The target is NTF2-related export protein from seed plants (Spermatophyta).

Target sequence: MDKDCEKLGVEEQLEMVAKTFVEHYYRLFDTARLALPSLYHQTSILSFEGQKVHGVEEIGRKLAQLPFDQCRHFVSTVDCQPSPFAGGILVFVSGNLQLPGEEHLLKFSQMFQLVPTQQGSFFVQNDIFRLNYG

Starting nanobody, numbered sequentially along the chain: ELQLVESGGGLVQAGGSLTVSCAASGRTISNLPLAWSRQAPGKERELVAGIYTDNYAQYADTVKGRFTISRDNAKNTLYLQMNSLKPEDTAMYYCAALEGFGLFRLSAFKYWGQGTQVTVSG

Predicted starting complex, target first:
Amino acid sequence: MDKDCEKLGVEEQLEMVAKTFVEHYYRLFDTARLALPSLYHQTSILSFEGQKVHGVEEIGRKLAQLPFDQCRHFVSTVDCQPSPFAGGILVFVSGNLQLPGEEHLLKFSQMFQLVPTQQGSFFVQNDIFRLNYG
Amino acid sequence: ELQLVESGGGLVQAGGSLTVSCAASGRTISNLPLAWSRQAPGKERELVAGIYTDNYAQYADTVKGRFTISRDNAKNTLYLQMNSLKPEDTAMYYCAALEGFGLFRLSAFKYWGQGTQVTVSG
């Protein structure tokens, strides 16, 4: 359980939320991608390789259509910062993506802004995903 | 609206086992992180176990190795299997759910059941 979170400084608590979120997000992506829409809100924006989609329904359709079945994310780095917006957390991820039939791992970067609810949970307000070609 | 109803509590001898259940209605639980908490007489409510939508589970140190949290999305039900019960486990057990993402902390949960009593004697 997360009992020890209350003893941590603000920056350490923010890092714990961010790292736990990243672990959860990619486990869910790699094993049950159709469940990801529950992490978003109707005001959320996903940019995927430059294509912007808005809201839970469009984001869900975009994620479902991706040719990423049986993919696996390998996270290399997680960076986070407090956002000036009302307790938000900026999360930046870099890593490698394994797709079936691809000879080499694909490098990726992904940025999330997590925004708190009144109940103390978070939703993904902004999400930007890029494959890194060079 | 999501409603949570716990059941399966009762009287059990120390060293025994018991399973409590939480039936959900109004919505599916497949997209919700879920948890069990408990409150012993005269004490504050504490989290016991939590389970994310990908079935990754976390446990309080006091129950780790003895309790197992699980979900059955087809039955819309959350479970807590409690083994090697001790008198200290005597408490009202509550089911809880949150929306989106959060660390398992009492303040993160939006929905709560009314509880089921577990009493461990001996």

All structures and binding outcomes here are computed predictions, with no experimental measurements behind them.

Consider the binder swaps Asp54Asn and Phe109Tyr, which together are predicted to worsen binding greatly. Asp54, in CDR2, forms a salt bridge with target Arg27, while Phe109, in CDR3, only grazes target Gln119. The candidate cannot be placed reliably on the target. Losing the negative charge is a plausible cause, though the swaps are not tested separately. The starting design remains the parent sequence, on which the next candidate is built.

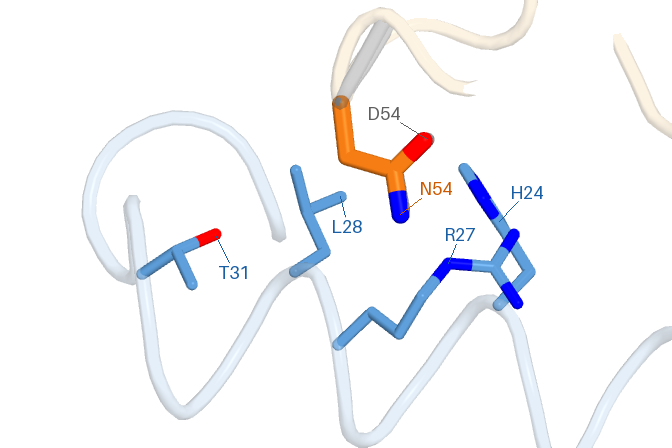
Asp54Asn laid onto the parent's pose, with the old side chain gray, the new one orange, and target His24, Arg27 and Leu28 blue. Only one of the repeated predictions is pictured each time, with dashes for its possible hydrogen bonds; the description keeps to bonds found in a majority of the models.

In the presence of Arg105Ile and Ser107Gly, predicted binding appears enhanced. Arg105 in CDR3 rests against target Cys5, whereas isoleucine contacts both Cys5 and Glu6, so a compact hydrophobic side chain may fit this helix better. Binder position 107 makes little contact before or after, and a backbone hydrogen bond to target Ser121 passes from binder Glu99 to Gly100. Both swaps enter the parent sequence.

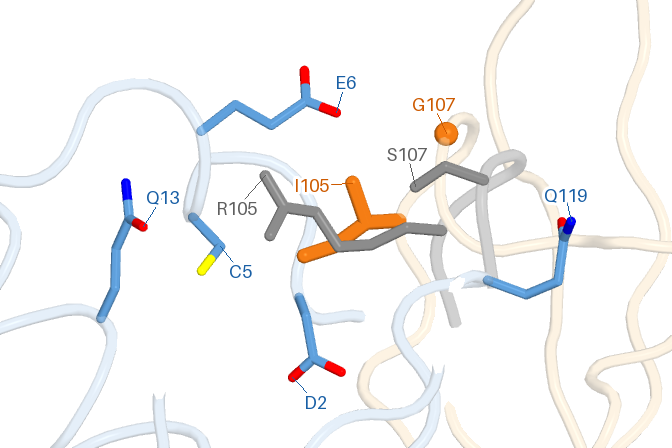
Arg105Ile and Ser107Gly, with target Cys5, Glu6 and Gln119.

The next candidate carries Tyr59Ile and Phe101Leu. Predicted verdict: a large loss. Binder Tyr59 now only brushes target Met1, but Phe101 lies against target Thr20, Phe21 and His24 and shares a backbone hydrogen bond with Phe122. No dependable pose emerges, possibly because leucine cannot cover the surface that the flat ring does. The parent sequence stands.

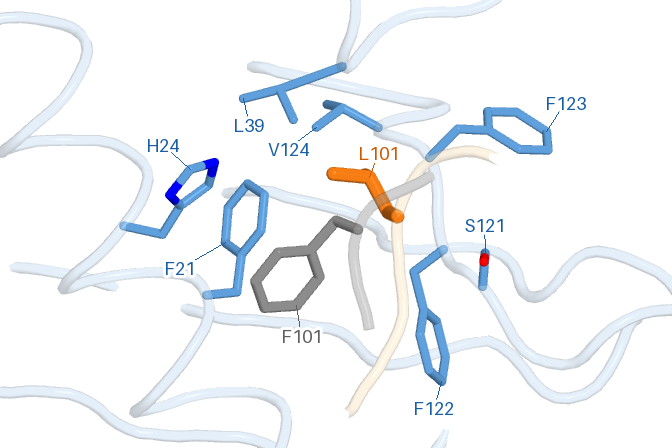
Phe101Leu laid onto the parent's pose, among target Phe21, His24 and Phe122.

Bottom line on Leu103Gly, Phe104Asp and Lys110Gln: much poorer predicted binding. Leu103 normally touches target Asp2, Cys5, Met16, Val17 and Thr20. Binder Phe104 covers target Met1 and bonds through its backbone to Asp2, while binder Lys110 leans on target Gln119. Glycine removes a well-packed side chain and aspartate brings negative charge near target Asp2, either of which could explain why the candidate has no settled placement. None of the swaps is kept.

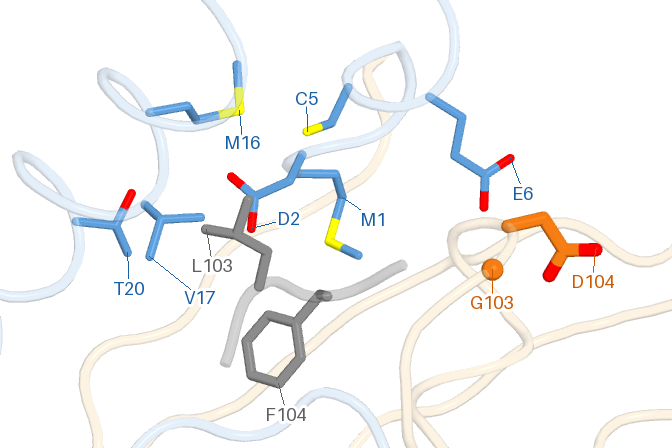
Leu103Gly and Phe104Asp laid onto the parent's pose, near target Met1, Asp2, Met16 and Val17.

With Gln58Trp and Leu98Tyr applied, binding is expected to be sharply reduced. Gln58 skims target Met1 and Asp2, and binder Leu98 skims target Ser121. These light contacts do not explain why the modelled complex becomes unreliable, although the larger rings may be hard to accommodate. The parent sequence is unchanged.

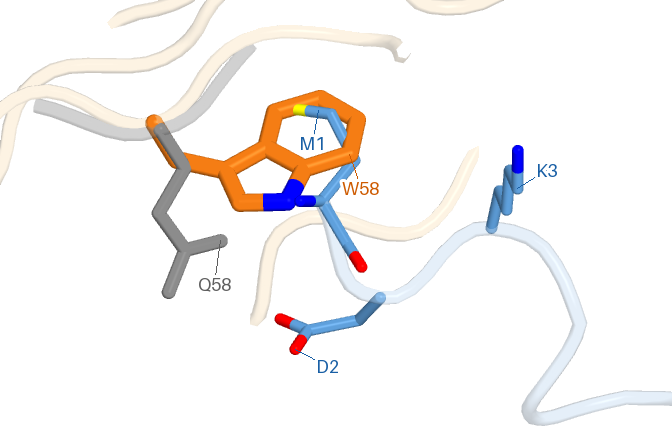
Gln58Trp laid onto the parent's pose, beside target Met1, Asp2 and Lys3.

Consider Asn31Tyr with Phe104Tyr, a pair that greatly worsens predicted binding. In the parent sequence, Asn31 of CDR1 sits against target Ser38, and Phe104 against target Met1. One swap adds considerable bulk, and the other puts a hydroxyl on a ring used for hydrophobic contact. Either might interfere, but there is no trustworthy pose to inspect. Both are dropped.

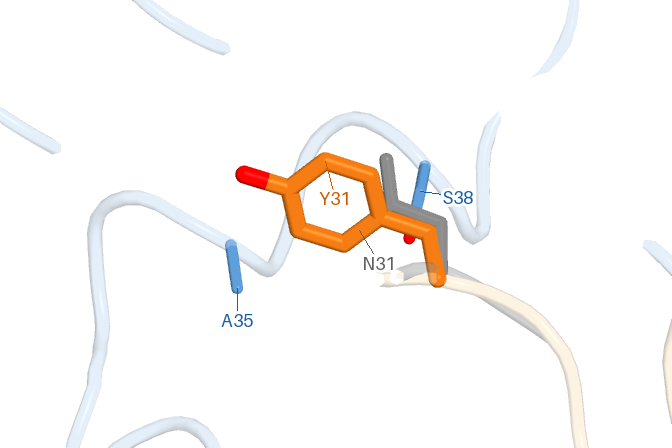
Asn31Tyr laid onto the parent's pose, beside target Ala35 and Ser38.

In the presence of Tyr59Leu and Phe104Trp, modelled binding appears severely diminished. Both binder positions lie near target Met1, which Tyr59 touches lightly and Phe104 closely. The candidate's placement is uncertain, and it is set aside. Aromatic character alone may not suffice at 104, although the loss of Tyr59 could also be responsible.

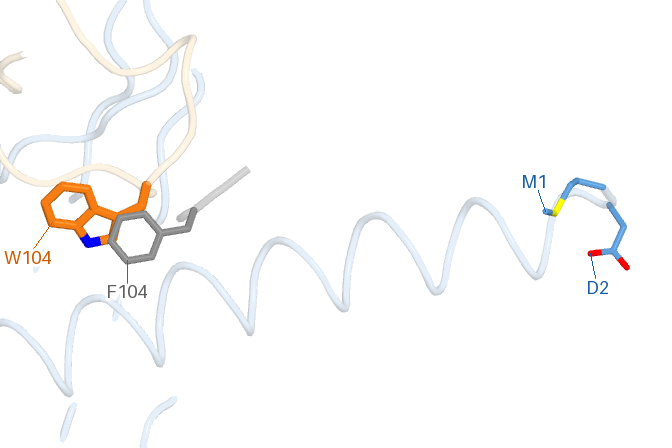
Phe104Trp, with target Met1 and Asp2.

Now take Gly100Ala and Gly107Ser. Computed verdict: a gain. Alanine keeps the backbone hydrogen bond that glycine makes to target Ser121, and the restored serine goes from grazing target Gln119 to forming a backbone hydrogen bond with it. Binder Glu99 gains packing and a hydrogen bond with target Thr117, while binder Asp54 loses its packing against target Arg27 but keeps the salt bridge. Closer engagement of the target loop around Gln119 may account for the gain. Both swaps join the parent sequence.

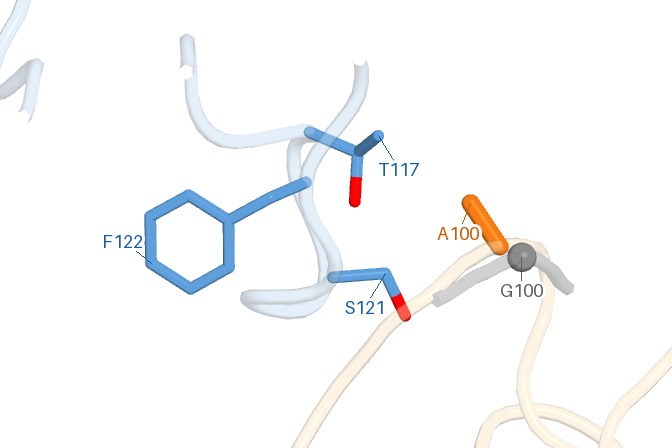
Gly100Ala, with target Thr117, Ser121 and Phe122.

Bottom line on Tyr56Arg and Tyr59Trp: poorer predicted binding. The nanobody adopts a different pose. Its position 56 leaves target Arg27 for Met16, and its position 59 trades a faint contact with target Met1 for faint ones with Cys5 and Lys7. A tyrosine ring can lie comfortably along an arginine, whereas a second arginine would tend to repel it, which may contribute to the move. Neither swap is retained.

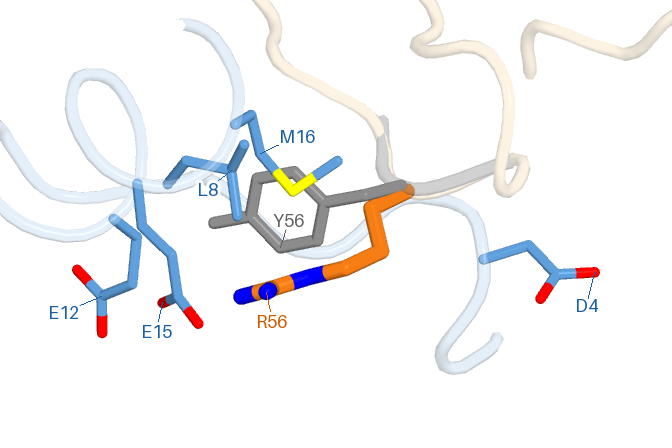
Tyr56Arg, with the old binder laid onto the new pose near target Glu12, Glu15 and Met16.

With Asn31His and Glu99Phe applied, predicted binding falls steeply. The parent sequence uses Asn31 against target Ser38 and Glu99 against target Thr117. Phenylalanine cannot replace glutamate's side-chain hydrogen bond, and histidine may crowd the asparagine's site, but the candidate gives no reliable structure in which to check either idea. It is not carried forward.

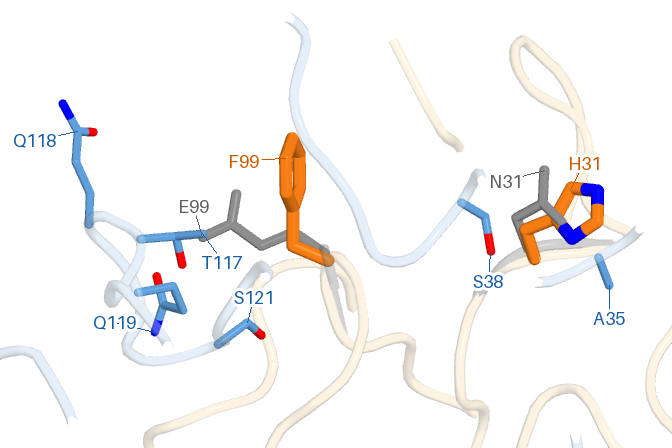
Glu99Phe and Asn31His laid onto the parent's pose, with target Ser38, Thr117 and Ser121.

Consider Phe101Thr and Leu106Gly, which are predicted to weaken binding greatly. The pose shifts. Threonine gives up the ring's contacts with target Thr20, Phe21 and His24, instead touching Leu39 and Phe123 and hydrogen bonding to Ser121 and the Phe122 backbone. Binder position 106 stays marginal. Binder Leu103 now reaches target Phe21 and His24, but binder Asn31 and Leu47 lose target Ser38 and Met1, respectively. The new polar bonds apparently do not repay the lost packing, and the parent sequence stays.

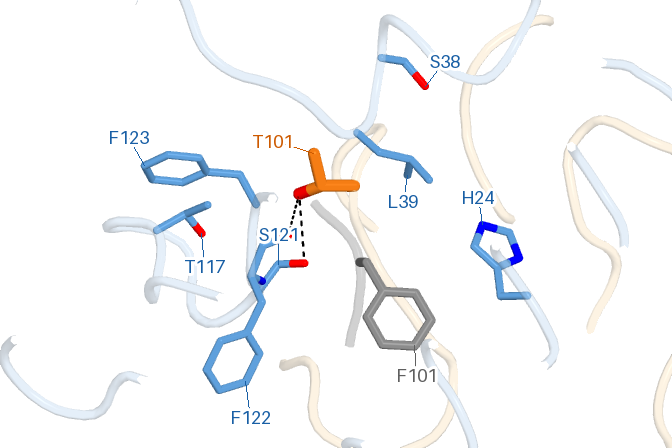
Phe101Thr, with target His24, Leu39, Ser121 and Phe123.

In the presence of Phe104Arg and Ile105Leu, computed binding appears much diminished. Arginine puts a charge where phenylalanine covers target Met1, and leucine changes the branching of the side chain that meets target Cys5 and Glu6. No credible pose results, and both swaps are discarded. The other variants at 104 cast suspicion on that position, but each also comes with other changes.

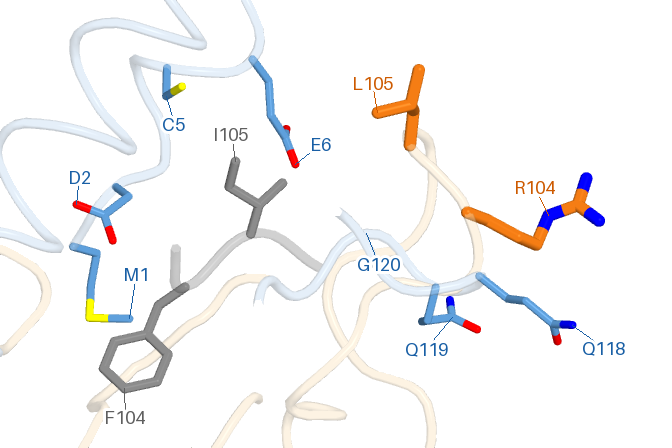
Ile105Leu and Phe104Arg laid onto the parent's pose, near target Met1, Asp2, Cys5 and Glu6.

Another candidate pairs Tyr52Thr with Tyr59Val. Predicted verdict: a heavy loss. Binder Tyr52 rests on target His24, while Tyr59 hardly reaches target Met1. Short, branched side chains probably cannot span the same distances as these CDR2 rings, although the new contacts are too uncertain to read. The parent sequence is kept.

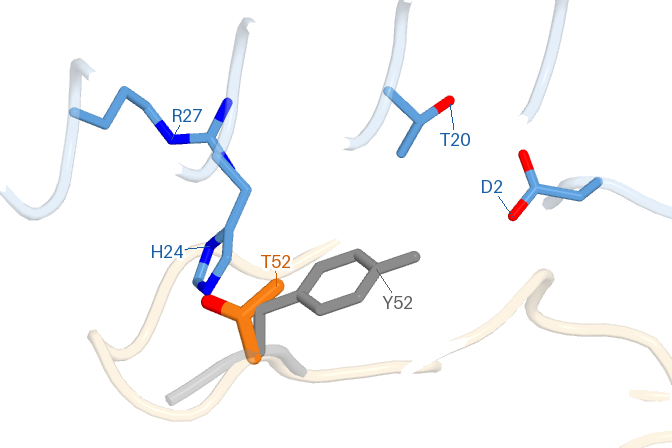
Tyr52Thr laid onto the parent's pose, near target Thr20, His24 and Arg27.

Bottom line on Tyr52Asn, Asp54Phe and Gln58Val: far poorer modelled binding. In the parent sequence, Tyr52 and Asp54 both contact target His24, Asp54 pairs with target Arg27, and Gln58 lies at the fringe near target Met1 and Asp2. Removing the Tyr52 ring and the salt bridge together plausibly explains the lack of a convincing pose. All three swaps are left behind.

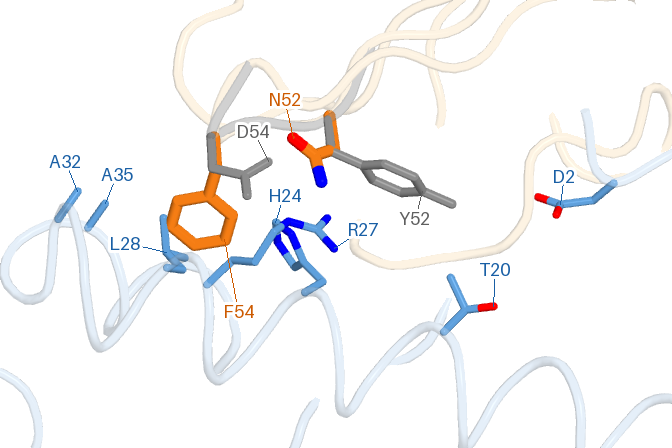
Asp54Phe and Tyr52Asn laid onto the parent's pose, with target His24, Arg27 and Leu28.

With Gln58Lys, Ala100Gly and Lys110Gln applied, binding is predicted to be enhanced. Lysine turns the marginal contact at 58 into a salt bridge with target Asp2, and glutamine at 110 preserves the packing against target Gln119. Binder position 100 gives up its backbone hydrogen bond to target Ser121, which binder Glu99 takes over as it leaves target Thr117. Backbone-to-backbone bonds also form from binder Tyr59 to target Met1 and from binder Ser107 to target Gly120. The charge pair is an attractive explanation, though its effect is not isolated. All three swaps are kept.

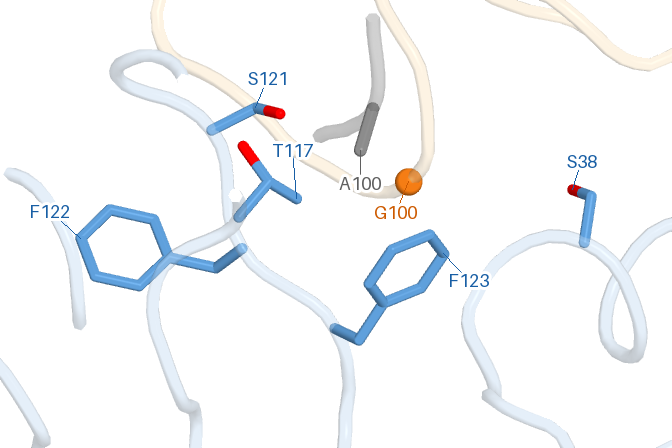
Ala100Gly, with target Ser38, Ser121, Phe122 and Phe123.

This candidate is the best overall, with a confidently modelled interface and far better predicted binding than the start. Positions 100 and 107 have returned to their starting residues, so the net swaps are Gln58Lys, Arg105Ile and Lys110Gln.

Final sequence: ELQLVESGGGLVQAGGSLTVSCAASGRTISNLPLAWSRQAPGKERELVAGIYTDNYAKYADTVKGRFTISRDNAKNTLYLQMNSLKPEDTAMYYCAALEGFGLFILSAFQYWGQGTQVTVSG

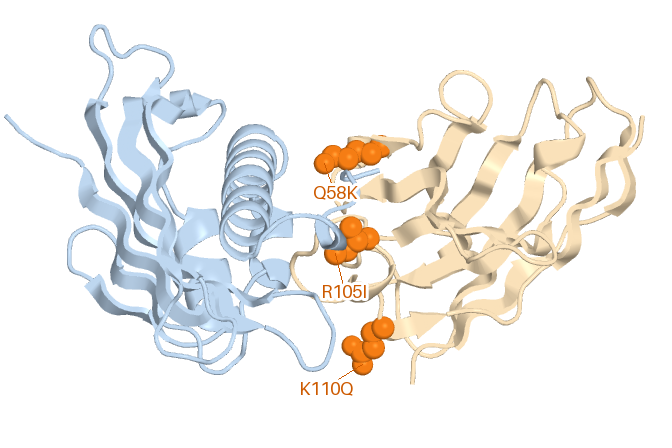
The whole final complex, with the target pale blue, the binder pale orange and the side chains that differ from the start as orange spheres.

Against this target, the predictions favor a hydrophobic core in the binder's CDR3: Phe101 on target Thr20, Phe21 and His24, leucine at 103 among target Cys5, Met16 and Val17, phenylalanine at 104 on target Met1, and isoleucine at 105 on target Cys5. In CDR2 they favor tyrosines at 52 and 56 against target His24 and Arg27, with complementary charges nearby: an acid at 54 for target Arg27 and lysine at 58 for target Asp2. The binder's polar Asn31 meets target Ser38, and its Glu99, Ser107 and Gln110 engage the target loop from Gln119 to Ser121, partly through backbone hydrogen bonds.

Because the swaps always come in groups, the cautions about single positions are inferences. The predictions disfavor candidates that shrink binder positions 52, 101 or 103, neutralize 54, put a positive charge at 56, or add bulky rings at 31, 58, 98 or 99. They also disfavor every candidate that replaces Tyr59 or Phe104, even with another aromatic residue.